# A nanobody against an Xcc1710-like domain

The target is an Xcc1710-like domain-containing protein, possibly a single domain of it, and the binder is a 118-residue nanobody.

Target sequence: MPLNQEHPDYTYALRAADGRHAKVNEQILQQSFILMPDELVEHWPVPSLGQLQPAHMDAVLALNPAVILLGTGERQQFPSTDVLAACLTRGIGLEAMTNAAAARTYNVLASEGRRVALAMIVGG

Starting nanobody: QVKLEESGGGLVQAGGSLRLSCAASGRTSSTSAMGWFRQTPGKERELVAAIFWPEDLTHYADSVKGRFTISRDNAKSTVYLQMNSLKPEDTAVYYCAAFERLVLRIYWGPGTQVTVSS

Co-folded model of the target and the binder:
Amino acid sequence: MPLNQEHPDYTYALRAADGRHAKVNEQILQQSFILMPDELVEHWPVPSLGQLQPAHMDAVLALNPAVILLGTGERQQFPSTDVLAACLTRGIGLEAMTNAAAARTYNVLASEGRRVALAMIVGG
Amino acid sequence: QVKLEESGGGLVQAGGSLRLSCAASGRTSSTSAMGWFRQTPGKERELVAAIFWPEDLTHYADSVKGRFTISRDNAKSTVYLQMNSLKPEDTAVYYCAAFERLVLRIYWGPGTQVTVSS
Repeated sequence: MPLNQEHPDYTYALRAADGRHAKVNEQILQQSFILMPDELVEHWPVPSLGQLQPAHMDAVLALNPAVILLGTGERQQFPSTDVLAACLTRGIGLEAMTNAAAARTYNVLASEGRRVALAMIVGG
Repeated sequence: QVKLEESGGGLVQAGGSLRLSCAASGRTSSTSAMGWFRQTPGKERELVAAIFWPEDLTHYADSVKGRFTISRDNAKSTVYLQMNSLKPEDTAVYYCAAFERLVLRIYWGPGTQVTVSS
């Protein structure tokens, strides 16, 4: 930790999240998105977990994350093994959780300086 | 921290079989996936097979489907890779990997050599 400096360690913080909305800093998002500590991709074309295909992870993996959090909405759901394997093939683990848990976990990992990608499904 | 140790590698003739084992020790209660990767010199490491907790759902690379089987011992933190009908192109260093959900990290074993002679 720097010597009592108060400056941003990362650009984007999750302020709130549920199955219908997420608040990234002061911005309200109502559609699925991808978030890195220093980059926001406001549209991820995955409106529900049931529509998630391995190829949808390409946009997430292109950001070169060290770990992926998948927000599955209001309840924890599990993606297909093909989706998990697409990430693991690149040496990257994926953990699925509720959007609220993903938001909290994202903030912790970002504050630790880790290259976390949050892929959050919103609207489904 | 999780420590992974592979065993069962060696030299085998084409058409033969080997069984690799990966023993995980340490803080293994949060393991959510384990897998086998392989790497030849000058090439990127590739996923061979993975097994996902808790249902033990499996995934295989196309190049090994029908020949390799990943499994785990439900009572132990050990996974196996049964490799049948081996081909020279299966020659590689095989690495075990584990994903730990509480720390959200992948841990790697030191690797074991598999050599398939023609």

The site combines a helical face (target T81, L84, A85, L88 and T89), strand residues (V67, L69, L94 and E95), loop residues (F78, G91 to G93, and R114) and another helix bearing L109. Numbering is sequential along each chain, not an antibody scheme.

All structures and rankings here are predictions, with no measured affinity behind them. Each candidate makes swaps in the working design, the best nanobody so far, and is ranked against it.

## CDR2 and CDR3 across the site

Candidate 1, F52->D + R105->K, ranks far worse and yields no reliable model of the complex. Binder F52 had rested on target T81, L84 and L88, and R105 beside target R114. Lysine keeps the positive charge, so the likelier problem is an aspartate facing a largely nonpolar helix.

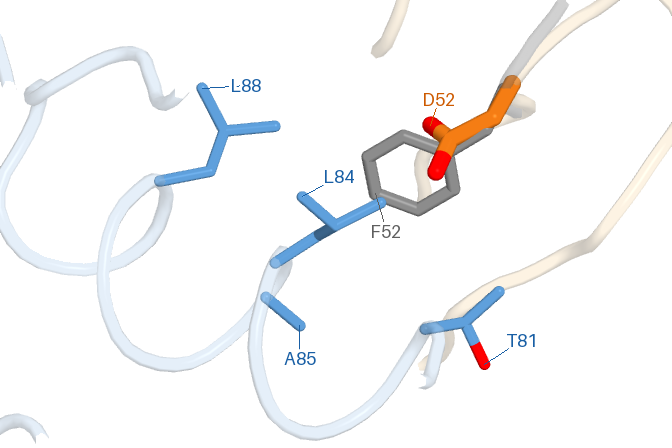
F52->D laid onto the earlier pose by target T81, L84, A85 and L88, with the old side chain gray, the new orange and target residues blue. In every panel, a dashed line is a polar contact in that particular model; only those that persist from model to model count as bonds in the text.

With F99->R + R105->T, candidate 2 ranks worse. The new arginine forms a salt bridge with target E95 but gives up the phenylalanine's contacts with V67 and L94. Binder T105 finds no steady partner, and binder L47 leaves the helix. The ion pair apparently cannot repay the lost hydrophobic packing.

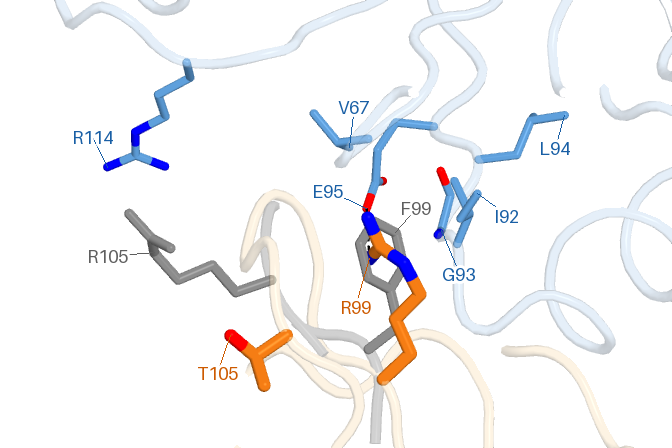
F99->R + R105->T near target V67, G93, L94, E95 and R114.

Candidate 3, E55->G + L57->G + R105->I, ranks better and becomes the working design. Isoleucine only grazes target R114, removing a meeting of two positive charges. Position 55 still has no steady contact and 57 nearly lets go of target T81, while binder F52 gains target A85 and binder P54 reaches target F78. Charge relief and a resettled CDR2 could both contribute.

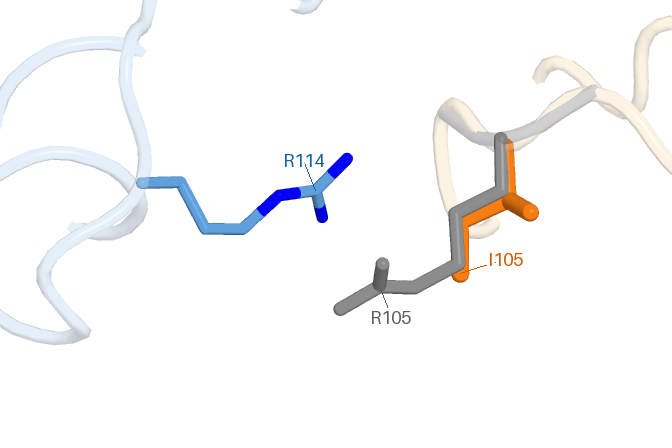
R105->I beside target R114.

V103->S + I106->M also ranks better, so candidate 4 is carried forward. Position 103 keeps its backbone hydrogen bond to target R114. At 106, packing shifts from target G91 and I92 to L88 and I92. A flexible methionine reaching another hydrophobic side chain is a plausible gain, though the serine may share the credit.

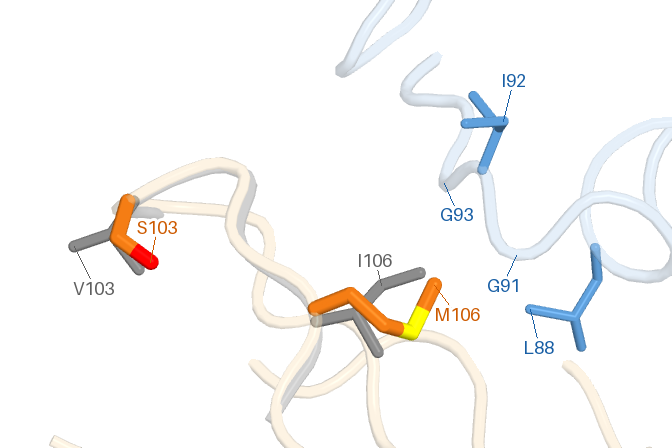
I106->M + V103->S with target L88, G91, I92 and G93.

## CDR2 and the helical face

Candidate 5 brings A50->I + P54->F and ranks far worse. Isoleucine presses on target A85 and L88, where alanine only brushed L88, but binder L47 loses its own contact with L88. The phenylalanine also fails to hold target F78. Extra bulk at 50 may crowd an already occupied surface.

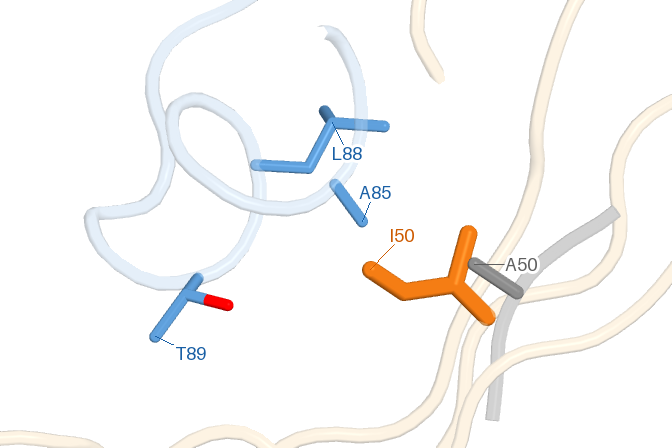
A50->I facing target A85, L88 and T89.

For candidate 6, P54->Y + R101->H, the ranking is about the same, and the working design stays. Tyrosine lies against target F78 as proline did, and histidine keeps the packing on target E95 while adding a hydrogen bond. An aromatic ring can evidently fit at 54, which points more suspicion at the earlier A50->I.

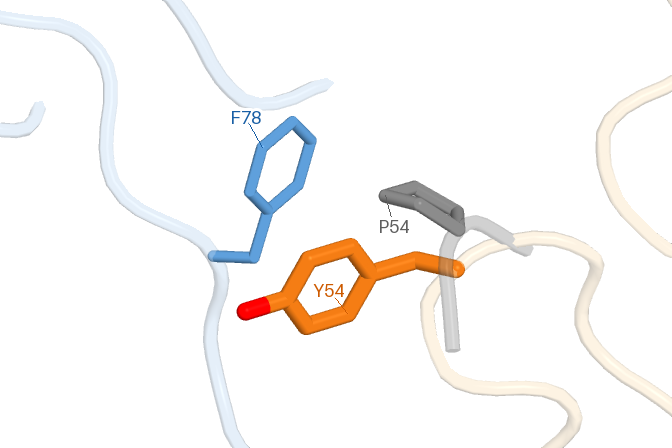
P54->Y next to target F78.

F52->T + P54->I + S103->Q leaves candidate 7 ranked far worse. Positions 54 and 103 retain their contacts, but threonine only skims target T81 and L84, where phenylalanine covered those two plus A85 and L88. Binder L47 also slips from target L88 and T89 to A85. The helix seems to need a broad nonpolar side chain at 52.

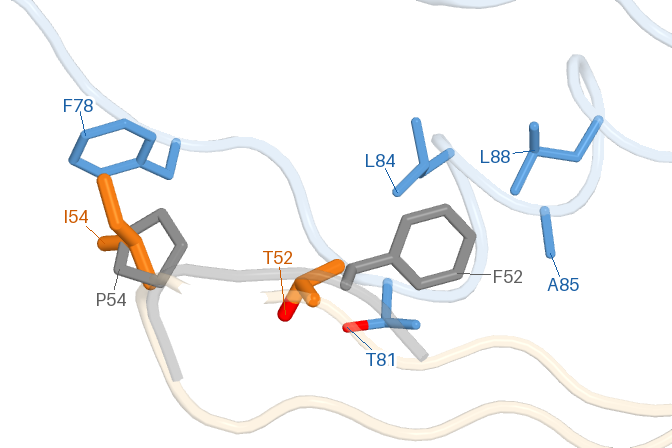
F52->T + P54->I with target F78, T81, L84, A85 and L88.

## CDR3 and the strands

Candidate 8, F99->Q + L104->F + I105->Y, ranks worse. Glutamine keeps target G93 but loses V67 and L94, and the tyrosine has no steady contact. Binder L104 had nestled against target L69, E95 and L109, whereas phenylalanine sits on A66, V67 and R114. The backbone hydrogen bonds from binder 103 and 104 to target R114 both disappear, suggesting that the loop has been unseated.

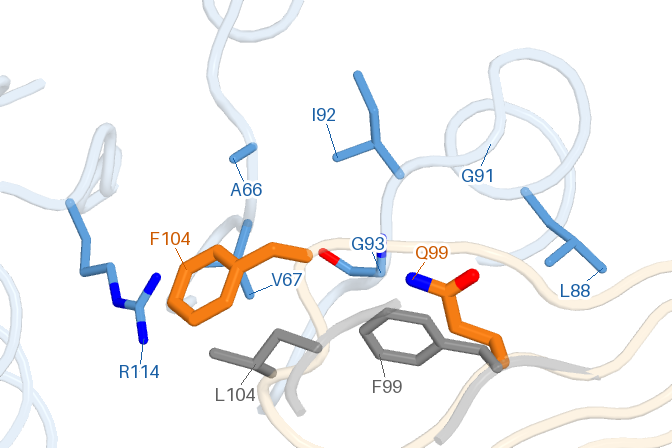
L104->F + F99->Q near target A66, V67, G93 and R114, with the old binder laid onto the new pose.

Candidate 9 carries T58->Y + L104->N and ranks far worse. Binder Y58 gains a backbone hydrogen bond to target T81. Asparagine, however, trades all of leucine's contacts for a hydrogen bond to the backbone of target A66, and binder F99 loses target V67 and L94. A polar amide is probably a poor fit between the target's leucines.

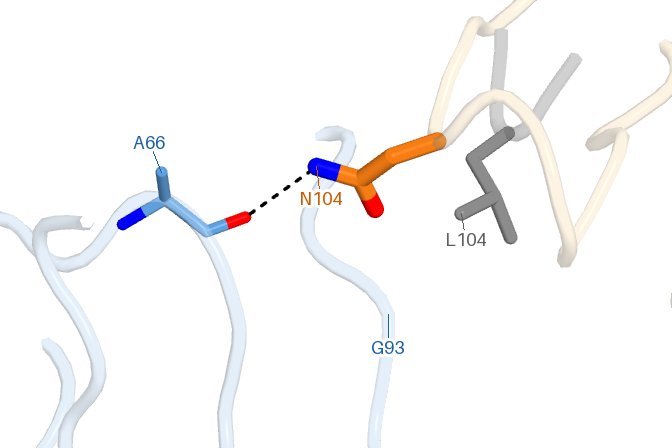
L104->N near target A66 and G93, with the old binder laid onto the new pose.

## CDR1 and the loop flanks

With M34->V + E100->D, candidate 10 ranks better and takes over as the working design. Valine in CDR1 makes only glancing contact with target L88, where methionine had no steady partner, and neither acid at 100 engages the target steadily. The contacts do not explain this gain.

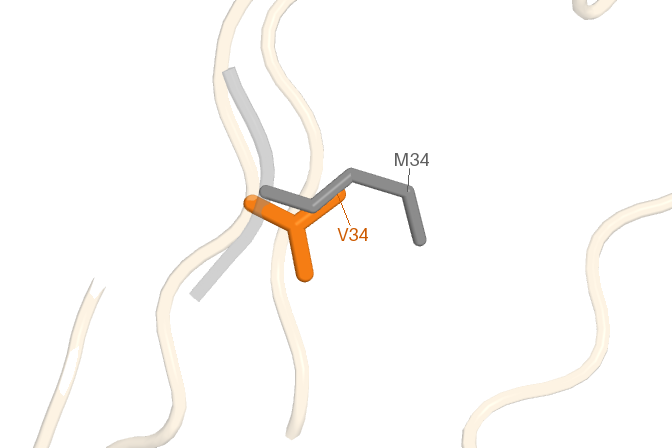
M34->V, with no target residue close enough to draw.

Candidate 11, G57->P + S103->A, ranks about level and is not kept. Proline rests on target T81, which glycine hardly reached. Alanine preserves the hydrogen bond to target R114, as expected for one made by the binder's backbone.

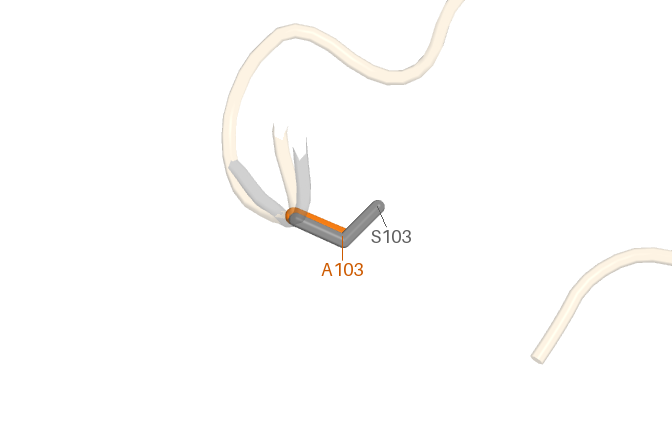
S103->A, with no target residue close enough to draw.

T58->H + H59->V makes little difference to the rank of candidate 12, so it too is set aside. Position 58 still just brushes target T81, and valine replaces histidine against target A85. That contact apparently needs no ring.

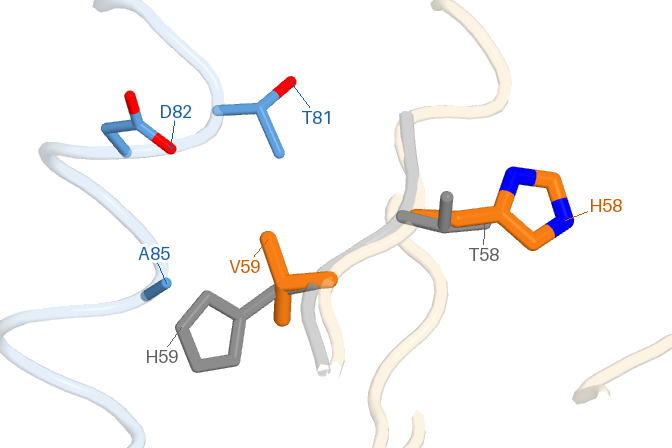
H59->V + T58->H by target T81, D82 and A85.

## The CDR2 and CDR3 tips

Candidate 13, P54->Y + L104->T + M106->Y, ranks far worse. Binder Y54 holds target F78, and Y106 adds target G91 to methionine's contacts. Threonine at 104 lands on target A66 and V67, losing L69, E95, L109 and the backbone bond to R114. Since P54->Y was tolerated before, the lost leucine is the main suspect, although Y106 is not cleared.

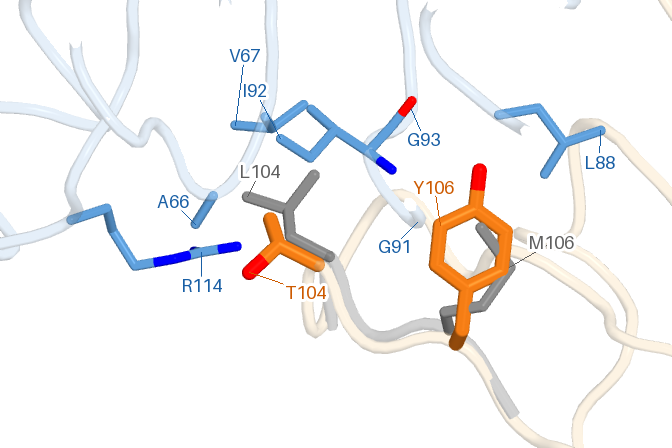
L104->T + M106->Y near target A66, V67, L88, I92 and R114, with the old binder laid onto the new pose.

The ranking holds roughly steady for candidate 14, G57->P + S103->L, and the working design stands. Proline again meets target T81, and leucine keeps the backbone bond to target R114. Side-chain size seems to matter little at 103.

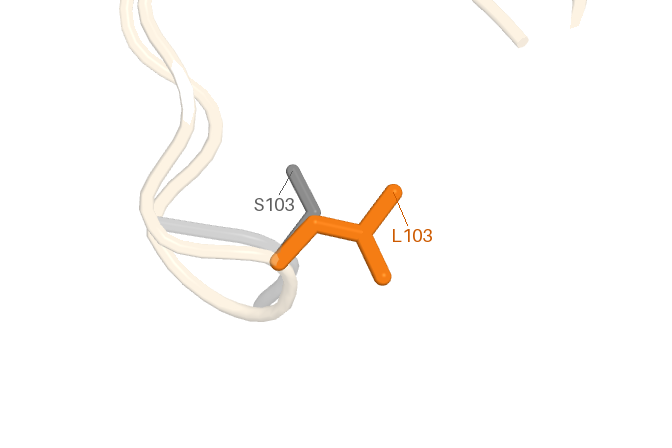
S103->L, with no target residue close enough to draw.

Candidate 15, G57->Y + R101->G, also ranks about the same and is not adopted. Tyrosine gains packing on target T81, while glycine all but releases target E95, which picks up a hydrogen bond from binder S32. Either the arginine is dispensable or these new contacts offset its loss.

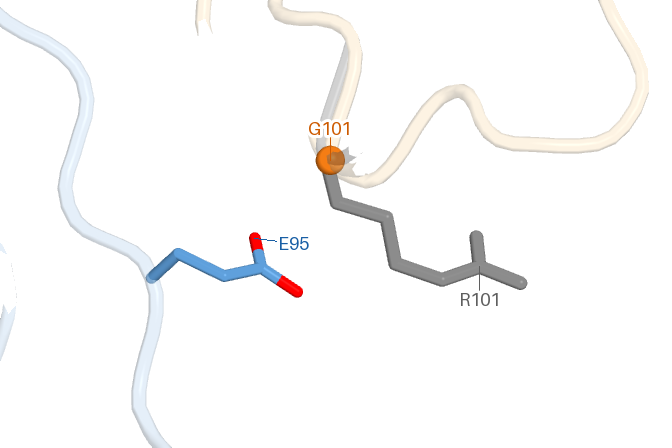
R101->G opposite target E95.

With G57->Y + L104->E, candidate 16 ranks far worse. The tyrosine contacts target F78 and T81. Glutamate forms a salt bridge with target R114 but abandons leucine's partners for A66 and V67, and framework residues F37 and L47 of the binder both lose target L88. G57->Y was just tolerated, so the charge replacing leucine is the likely cause.

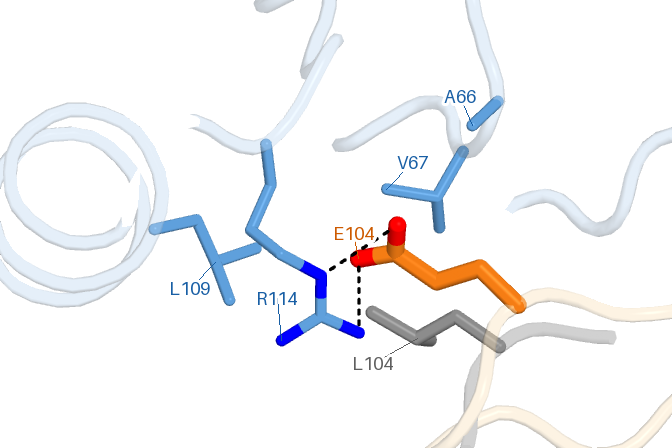
L104->E near target A66, V67, L109 and R114, with the old binder laid onto the new pose.

## The assembled interface

The best design overall is candidate 10, which carries M34->V + E55->G + L57->G + E100->D + V103->S + R105->I + I106->M. It ranks far better than the start, and its interface is predicted with confidence.

Final nanobody: QVKLEESGGGLVQAGGSLRLSCAASGRTSSTSAVGWFRQTPGKERELVAAIFWPGDGTHYADSVKGRFTISRDNAKSTVYLQMNSLKPEDTAVYYCAAFDRLSLIMYWGPGTQVTVSS

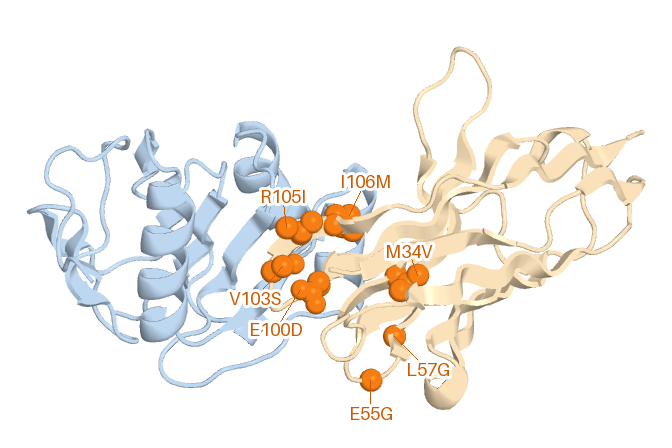
The final complex, with the target pale blue, the binder pale orange and side chains that differ from the start as orange spheres.

The predictions favor a mostly hydrophobic grip built on three binder residues: F52 across the target's helical face, F99 on target V67, G93 and L94, and L104 against target L69, E95 and L109. Every candidate replacing one of them ranks lower, though always with other swaps alongside. Binder F37, L47 and M106 gather around target L88, while the backbone at 103 and 104 bonds to target R114.

The models tolerate varied side chains at binder positions 57, 59, 101 and 103, and lean toward a small residue at 50 and an uncharged one at 105. Above all, they disfavor polar or charged replacements at 52, 99 and 104, even when these offer a new hydrogen bond or salt bridge.